Engineer: The target is a PemK/MazF family toxin from a type II toxin-antitoxin system of Leuconostoc.

Target sequence: MLSIKQGSIAFIDAEPHAGKEYGGHDTTTGNIRRPVIVISGNDFNRVSGSFVMVFPITSQDKSRNPLAFPVLTNVQEGGIKGYIMATQILGYDFEARHGEVVGELDPGTTRKLAKIAQAMFK

Starting antibody Fv, numbered sequentially along each chain: VH: EVQLVQSGAEVKKPGESLKISCKGSGYPFTSSYLGWVRQMPGKGLEWMGDIRPKLSKTYYSEKFKVQVTISADKSISTAYLQWSSLKASDTAMYYCARKGRIEFTALVYWGQGTLVTVSS VL: DIVMTQTPLSLSVTPGQPASISCRSSQSLVSSDGDDGLHWYLQKPGQSPQLLIYEVDYRFEGVPDRFSGSGSGTDFTLKISRVEAEDVGVYYCMQRRKNPETFGQGTKVEIK

Predicted complex (target, then binder):
């Protein structure tokens, strides 16, 4: 099992969610898992215990959104294709959301996304 | 490597009970959902339901919800599909399949199937 | 229930020629906030189904690049750019967006 770090690609239980938050499909199917990018820093992740801050990934075409960043990665058992949505920073208890790290984003893209997350609070 | 090994073929009479099994190996059994799919002779595929073993949570197709019971024993990495009273219309091939970790909701790994024949 | 309708139900193809299979859902599979949940499977004669394409257009590992998927909303297509003998079998689309999760009727592909 890979350890959590800034830039980790992970799956989490995205339900329950509210409104326009990125969630799962339908709770009656149990299809509630969503890929995310961990953007919280390594020191925060370590001292918080299991809490992380993430950007969600969607498979829908978001090429016209300037805060959506394409991702195509080769992870265990296949790859992830979609868009990292820097429009929403979400906080999750990684263990309670049954988180599973499946890969890692390249360092350059990770740094870019971390700066966008910082800019949200300026 | 991921493997799903199902119990052997069954020949039963209407009214009898049956429990067939699917043993998973090569992955953490509790980290993935496992589903059951029916294929009647000469017909297509039908989703019956899934189980999430970590939470012991089962999700049924409404069509099958009262006809079968899906369960798992985490200690032996095994899922089950069970009938309390078989009908001739239950004659079919039954597959178990594991949901992928990163293939979103796709059923990625499939067992070899268990042929169940119910005849008087 | 979301009904998945495949056309054609049977397809006889000369080796080396392209093939195209249509899958139409009775309801849109697109969510404003979610993934599509549309997958393609192949069941070769005497075998269990195997995953070909997940999430509309992503090839599963080991699947030849002659297979491609496309579509959105209610209309989806699987294309084989050049059919080979090993591609014989029944192709199914499947939605895993809403309960009950449903397959299309299947498209049997044969070599002429």
């Amino acid at each position: 099992m890979l350890s959590i770090k800034q830039g980790s690609i992970a799956f989490i239980d995205a339900e329950p969610h509210a409104g326009k938050e990125y969630g799962g499909h339908d709770t009656t199917t149990g299809n509630i898992r969503r890929p995310v990018i961990v953007i919280s820093g390594n020191d925060f992740n370590r001292v918080s215990g299991s809490f992380v801050m993430v950007f969600p990934i969607t498979s829908q075409d978001k090429s016209r959104n300037p805060l959506a960043f394409p991702v195509l990665t080769n992870v265990q058992e296949g790859g992830i294709k979609g868009y990292i949505m820097a429009t929403q920073i979400l906080g999750y208890d990684f263990e309670a959301r049954h988180g599973e790290v499946v890969g890692e984003l390249d360092p350059g893209t990770t740094r870019k996304l971390a700066k966008i997350a910082q800019a949200m609070f300026k | 490597e991921v493997q799903l090994v199902q119990s052997g073929a069954e020949v039963k009479k209407p009214g009898e009970s049956l429990k067939i099994s699917c043993k998973g190996s090569g992955y953490p059994f509790t980290s993935s959902y496992l589903g059951w799919v029916r294929q009647m002779p000469g017909k297509g595929l039908e989703w019956m339901g899934d189980i999430r073993p970590k939470l012991s949570k089962t999700y049924y197709s409404e069509k099958f919800k009262v006809q079968v019971t899906i369960s798992a024993d985490k200690s032996i990495s095994t899922a089950y599909l069970q009938w309390s009273s078989l009908k001739a219309s239950d004659t079919a091939m039954y597959y178990c399949a594991r949901k992928g970790r990163i293939e979103f909701t796709a059923l990625v790994y499939w067992g070899q199937g268990t042929l169940v024949t119910v005849s008087s | 229930d979301i009904v998945m309708t495949q056309t054609p139900l049977s397809l006889s193809v000369t080796p080396g020629q392209p093939a195209s299979i249509s899958c139409r859902s009775s309801q849109s599979l697109v969510s404003s906030d979610g993934d599509d949940g549309l997958h393609w499977y192949l069941q070769k004669p005497g075998q269990s189904p195997q995953l070909l394409i997940y999430e509309v257009d992503y090839r599963f590992e080991g699947v030849p690049d002659r297979f491609s998927g496309s579509g959105s909303g209610t209309d989806f297509t699987l294309k084989i750019s050049r059919v080979e003998a090993e591609d014989v079998g029944v192709y199914y689309c499947m939605q895993r967006r809403k309960n009950p999760e449903t397959f299309g009727q299947g498209t049997k592909v044969e070599i002429k």

Analyst: All structures and outcomes here are computed predictions, and none has been measured.

Engineer: With H: and L: marking the binder's heavy and light chains, and target residues unprefixed, does the H:I102N candidate bind more tightly than the starting design?

Analyst: Yes, it is predicted to bind more tightly, and it becomes the baseline. In CDR-H3, isoleucine rests against F11, V75, E77, G78, G79 and V102, while asparagine keeps only F11. The contacts don't explain why the polar residue does better.

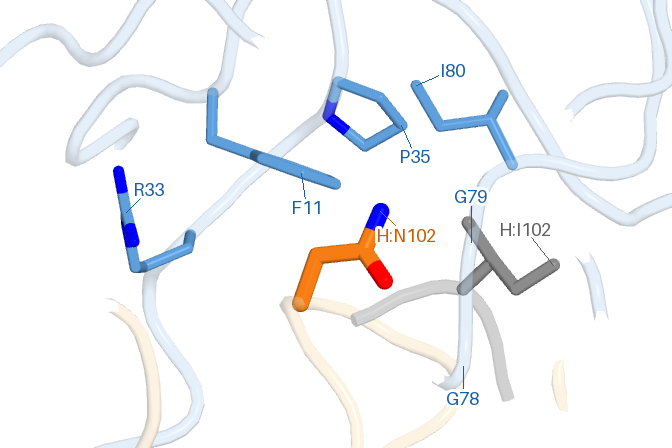
H:I102N near target F11, G78, G79 and I80, with the old binder laid onto the new pose, the old side chain gray, the new one orange and target residues blue. Each close-up shows one of several predicted models, with close polar atoms joined by dashes; some don't hold up in repeat predictions, and the text doesn't count them.

Engineer: Good or bad for binding: H:R52H?

Analyst: Very bad, by prediction, so the baseline stands. This CDR-H2 arginine forms a salt bridge with D13, despite the like charge of R33 nearby. The candidate has no reliable placement on the target. Histidine is shorter and mostly neutral, so it probably cannot replace that bridge.

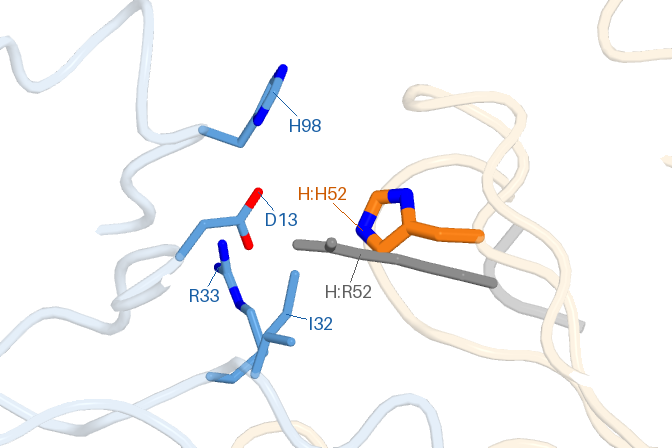
H:R52H with target D13, I32, R33 and H98.

Engineer: How does L:E61T look for binding?

Analyst: Unremarkable, with predicted binding about unchanged, and it isn't kept. The CDR-L2 glutamate lies against Q76 and hydrogen-bonds to it, whereas threonine makes no lasting contact. The backbone of L:D33 also loses its bond to T58. Both interactions seem dispensable here.

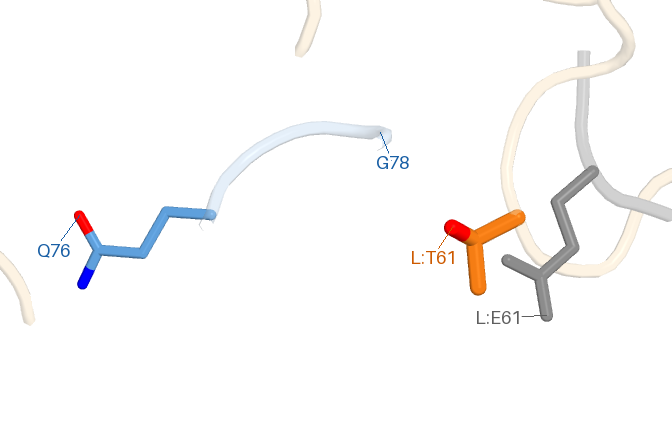
L:E61T with target Q76 and G78.

Engineer: Briefly: L:Y54K and binding?

Analyst: Essentially no predicted effect, so tyrosine stays. This framework residue only grazes V75, and lysine only grazes E77, G78 and G79, forming no salt bridge with its new charge. The L:D33 backbone bond to T58 drops out here too.

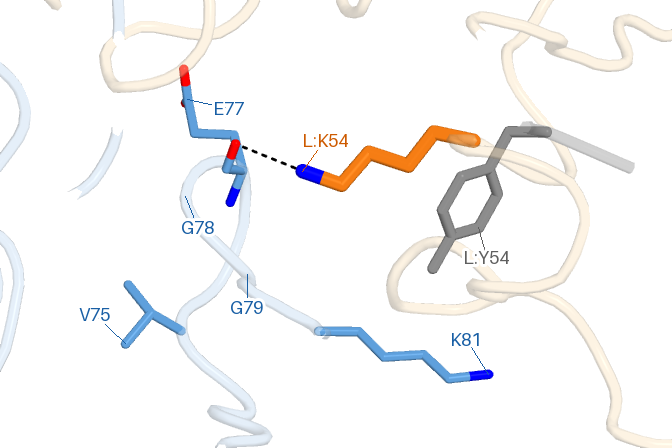
L:Y54K with target V75, E77, G78 and G79.

Engineer: What consequence does H:L55Y/H:R101D have for binding?

Analyst: Predicted binding becomes much weaker, and the pair is dropped. In the baseline, H:L55 in CDR-H2 leans on target H98, and H:R101 in CDR-H3 forms a salt bridge with E100. The candidate's pose is too uncertain to read. Aspartate facing E100 could turn attraction into repulsion, but the bulkier tyrosine may contribute too.

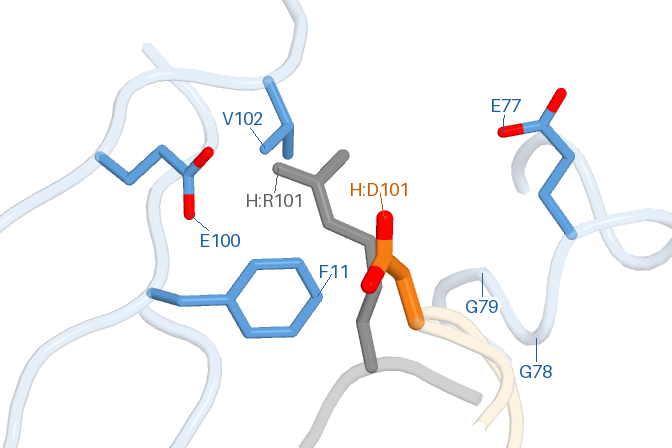
H:R101D near target F11, E77 and E100, with the candidate laid onto the earlier design's pose.

Engineer: Does H:R98H/L:E101Q make the association less stable?

Analyst: Yes, far less stable as modelled, so neither swap is kept. H:R98 in CDR-H3 pairs with the charge of E77, while L:E101 in CDR-L3 just brushes T29. No dependable pose emerges for the candidate. Losing the salt bridge is one possible cause, but the effects of these swaps can't be separated.

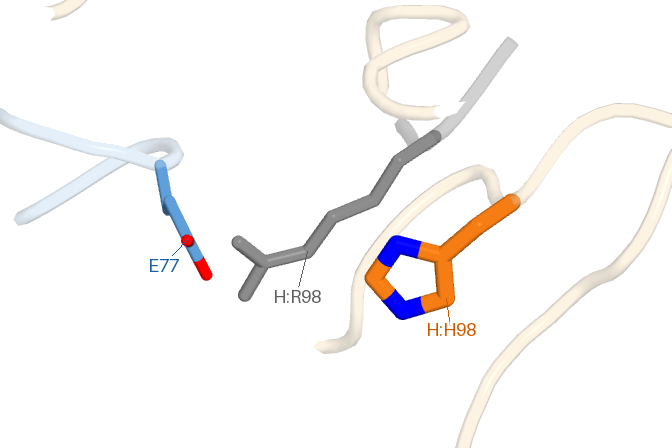
H:R98H with target E77.

Engineer: Does the H:F104Y candidate bind more tightly than the baseline?

Analyst: No, about as tightly in the predictions, so phenylalanine remains. At this CDR-H3 position it only skims S59. Tyrosine hydrogen-bonds to H25 and sits against H25 and P35, yet the added contact brings no clear advantage.

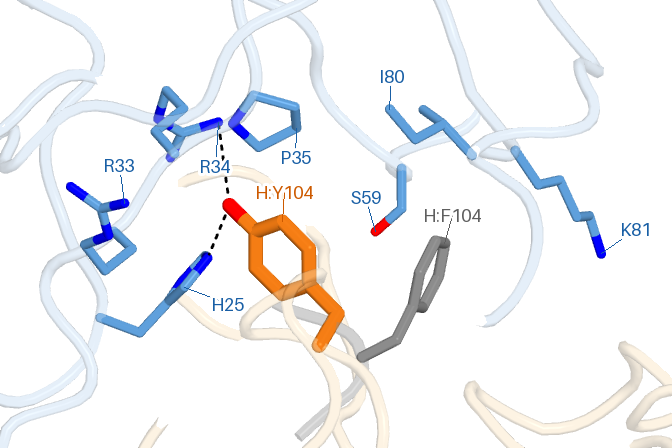
H:F104Y with target H25, P35 and S59.

Engineer: Is H:F104T good or bad for binding?

Analyst: Neither, as computed, and the baseline holds. The smaller threonine gives up the faint touch on S59 and finds no steady partner, and the L:D33 backbone bond to T58 is lost. In this baseline the ring appears to contribute little.

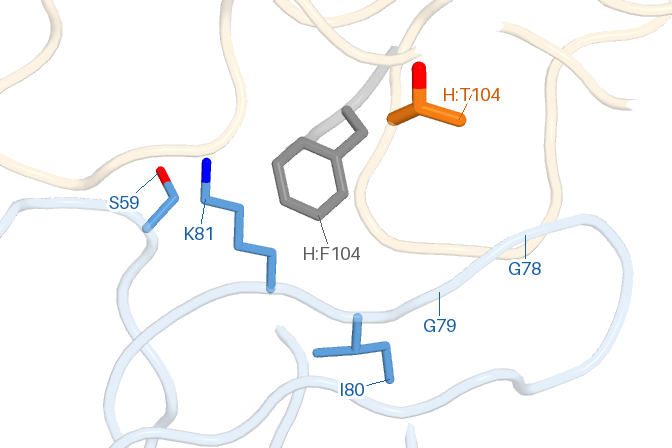
H:F104T with target S59, I80 and K81.

Engineer: How does binding look with H:R98A/L:K98R?

Analyst: Much the same by prediction, so the pair isn't carried forward. Alanine removes the salt bridge to E77, while either side chain at L:98, in CDR-L3, hardly reaches D26 and T29. Elsewhere, H:K99 gains a hydrogen bond to N31, H:F104 meets P35 and H:T105 meets N31. The H:R101 bridge to E100 goes, as do the contacts of H:N102 with F11 and L:D33 with Y22. Gains may offset losses, and the E77 bridge is evidently not essential in this combination.

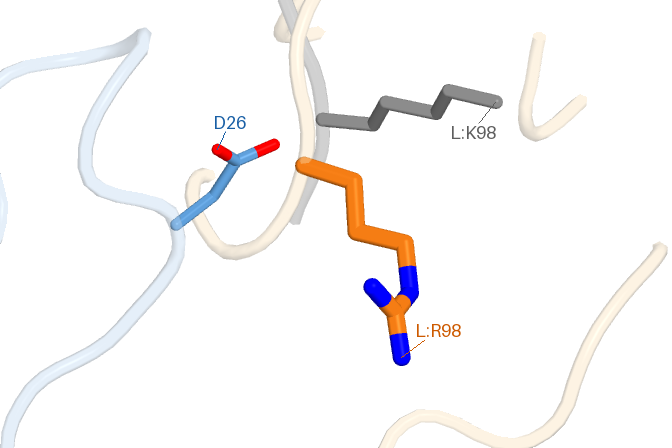
L:K98R with target D26.

Engineer: In brief, what does H:L55Q do to binding?

Analyst: It impairs predicted binding, so leucine stays. Both side chains lie against target H98, and a nonpolar one may suit that ring better. There are also distant changes: L:D33 trades its backbone bond to T58 for a side-chain one and gains a backbone bond to Q60, while L:N99 stops resting on T29. The cause may therefore not be purely local.

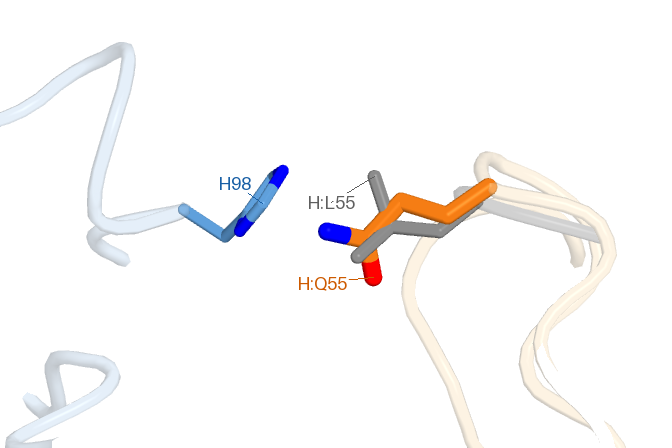
H:L55Q beside target H98, with the old binder laid onto the new pose.

Engineer: What follows for binding from L:S32A?

Analyst: Little or nothing in the model, and it isn't adopted. This CDR-L1 serine has only a marginal contact with Q60, and alanine has no consistent one, so the hydroxyl seems to matter little.

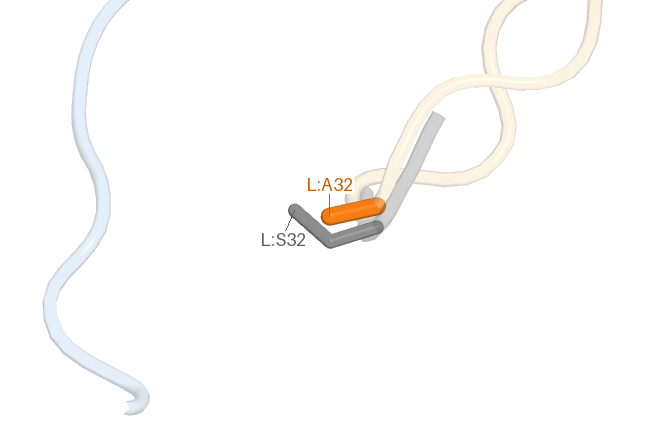
L:S32A, with no target residue close enough to be drawn.

Engineer: Does H:T105N/L:Y58N destabilize the association?

Analyst: No, the association is predicted to become more stable, and this is the new baseline. H:T105 in CDR-H3 has no regular partner, but asparagine hydrogen-bonds to the backbone of G30 and N31 and nestles against I32. In CDR-L2, L:Y58 lies along K81, which its replacement scarcely reaches.

The pose also shifts. H:F104 settles against I32 and P35, and L:D35 gains a salt bridge with R34, while the hydrogen bonds from H:Y33 to G30 and L:D33 to T58 disappear. The amide at H:105 plausibly reaches loop backbone that threonine cannot, though neither swap can be credited alone.

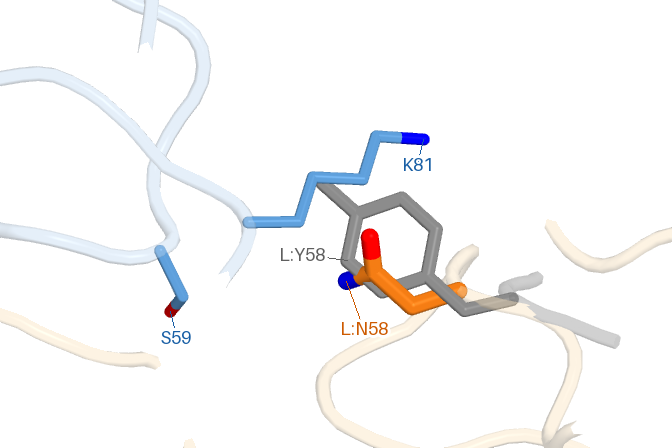
L:Y58N with target S59 and K81.

Engineer: Does H:N102Y bind more tightly than this baseline?

Analyst: No, its computed binding is about as tight, so asparagine stays. Asparagine now hydrogen-bonds to the backbone of Q76 and E77. Tyrosine instead spreads over F11, V75, E77 through I80, and V102. Broad packing and backbone bonding appear to be comparable options here, so the earlier gain over isoleucine doesn't imply that the site rejects bulk.

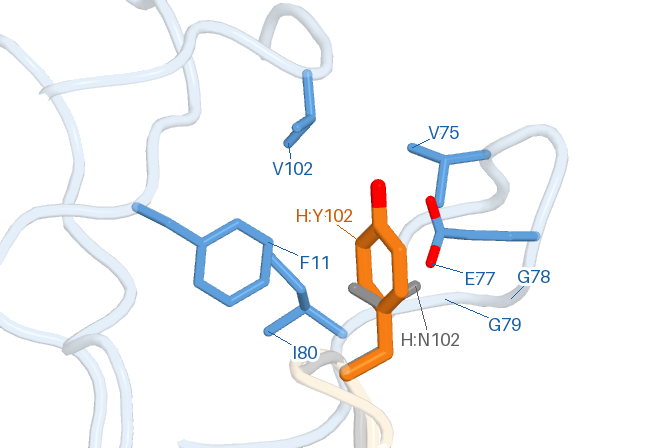
H:N102Y with target F11, V75, E77, I80 and V102.

Engineer: Good or bad for binding: H:F104Q?

Analyst: Neither good nor bad in the predictions, and the baseline is unchanged. The ring now contacts I32, P35 and S59. Glutamine hydrogen-bonds to S59, but L:D35 loses its bond to that residue's backbone, and L:E55 loses its hold on S59. The new bond may roughly compensate for what is lost.

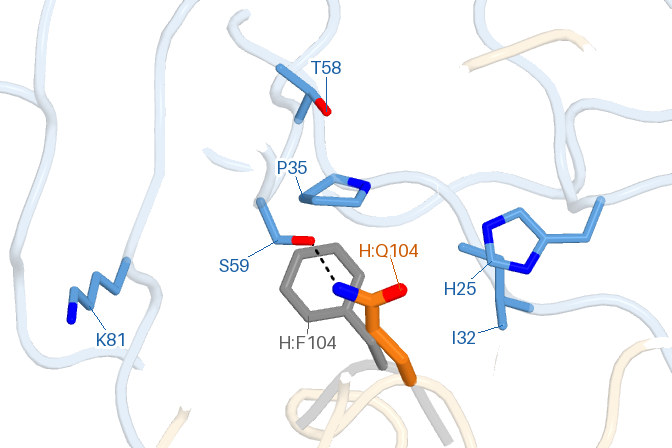
H:F104Q with target H25, I32, P35 and S59.

Engineer: How does L:R97L look for binding?

Analyst: Promising: predicted binding improves, and the swap joins the baseline. Arginine and leucine both sit against H25 from CDR-L3. With leucine, L:D33 gains contact with G24, and the L:R96 backbone hydrogen-bonds to H25. A compact, uncharged side chain may let its neighbors fit this target loop more closely.

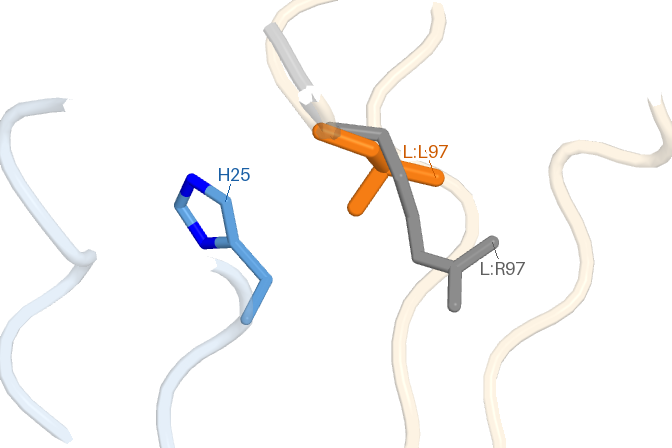
L:R97L with target H25.

Engineer: Briefly: H:F104V and binding?

Analyst: It greatly impairs modelled binding and is dropped. Valine keeps none of the ring's contacts with I32, P35 and S59, and the binder shifts. Hydrogen bonds from H:S31 to E77, H:Y33 to N31 and H:N102 to Q76 are lost. H:Y33 bonds to G30, L:D33 bridges to R34 and L:N99 meets T29, apparently without making up the difference. Similarly sized threonine is tolerated in the earlier baseline, which suggests that reach matters more once this position is engaged.

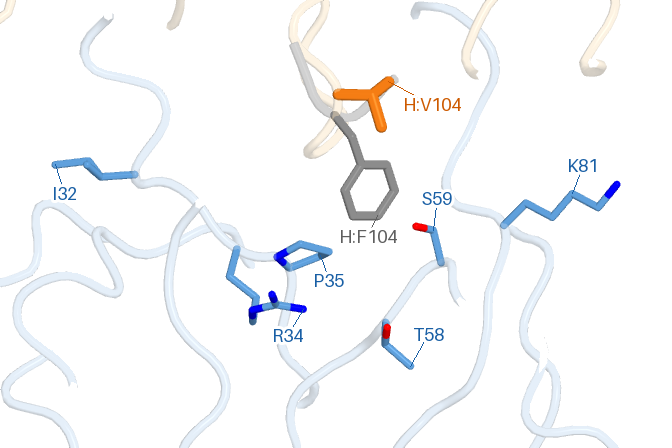
H:F104V with target I32, R34, P35 and S59.

Engineer: What consequence does H:F104Q have for binding with L:R97L in place?

Analyst: Binding is predicted to become weaker, so phenylalanine stays. Glutamine keeps only I32, with no bond to S59 this time. L:D33 loses its backbone bonds to G23 and R34 and its contact with G24. In return it touches Y22, H:N102 touches F11, and the L:G34 backbone bonds to Q60. The same swap is neutral without L:R97L, so tolerance at this position seems to depend on the light chain's fit.

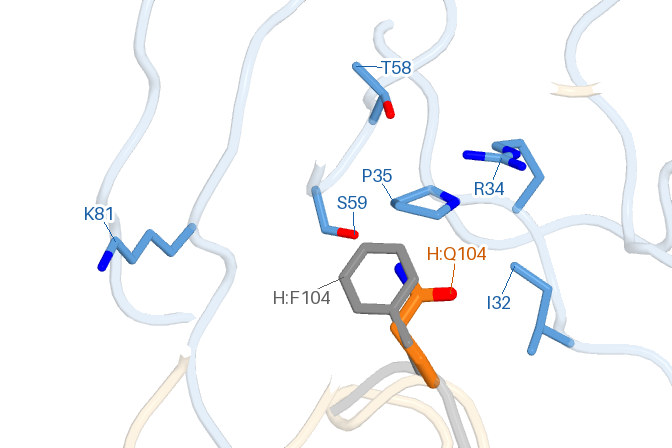
H:F104Q with target I32, R34, P35 and S59.

Engineer: Which candidate is best overall?

Analyst: The one carrying H:I102N/H:T105N/L:Y58N/L:R97L. It ranks far above the start in predicted binding, and its interface is modelled with confidence.

Its sequence: VH: EVQLVQSGAEVKKPGESLKISCKGSGYPFTSSYLGWVRQMPGKGLEWMGDIRPKLSKTYYSEKFKVQVTISADKSISTAYLQWSSLKASDTAMYYCARKGRNEFNALVYWGQGTLVTVSS VL: DIVMTQTPLSLSVTPGQPASISCRSSQSLVSSDGDDGLHWYLQKPGQSPQLLIYEVDNRFEGVPDRFSGSGSGTDFTLKISRVEAEDVGVYYCMQRLKNPETFGQGTKVEIK

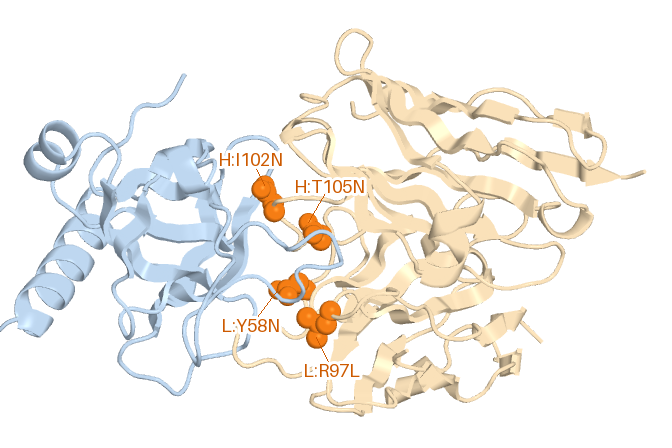
The whole final complex, with the target pale blue, the binder pale orange and side chains that differ from the start as orange spheres.

Engineer: What does this target want from a binder?

Analyst: The predictions favor a close fit along the target stretch from G23 to P35, with hydrogen bonds to its backbone. That means asparagine at H:105, seen only together with asparagine at L:58, plus leucine at L:97 against H25 and phenylalanine at H:104 across I32, P35 and S59. H:Y33, H:Y59, L:D33, L:R96 and L:N99 also line this stretch, and L:D35 pairs with R34, though no swap probes them.

Elsewhere, they favor arginines at H:52 and H:101 facing D13 and E100, with the evidence more direct for H:52, and leucine at H:55 against target H98. H:102 does better with asparagine than isoleucine and also accepts tyrosine. The H:R98 bridge to E77 is dispensable in at least one combination, and L:32, L:54 and L:61 tolerate the swaps tried.

They disfavor histidine at H:52, glutamine at H:55, and the pairs H:L55Y/H:R101D and H:R98H/L:E101Q. In the best design they also disfavor valine or glutamine at H:104, a position that looks forgiving until the interface around it changes.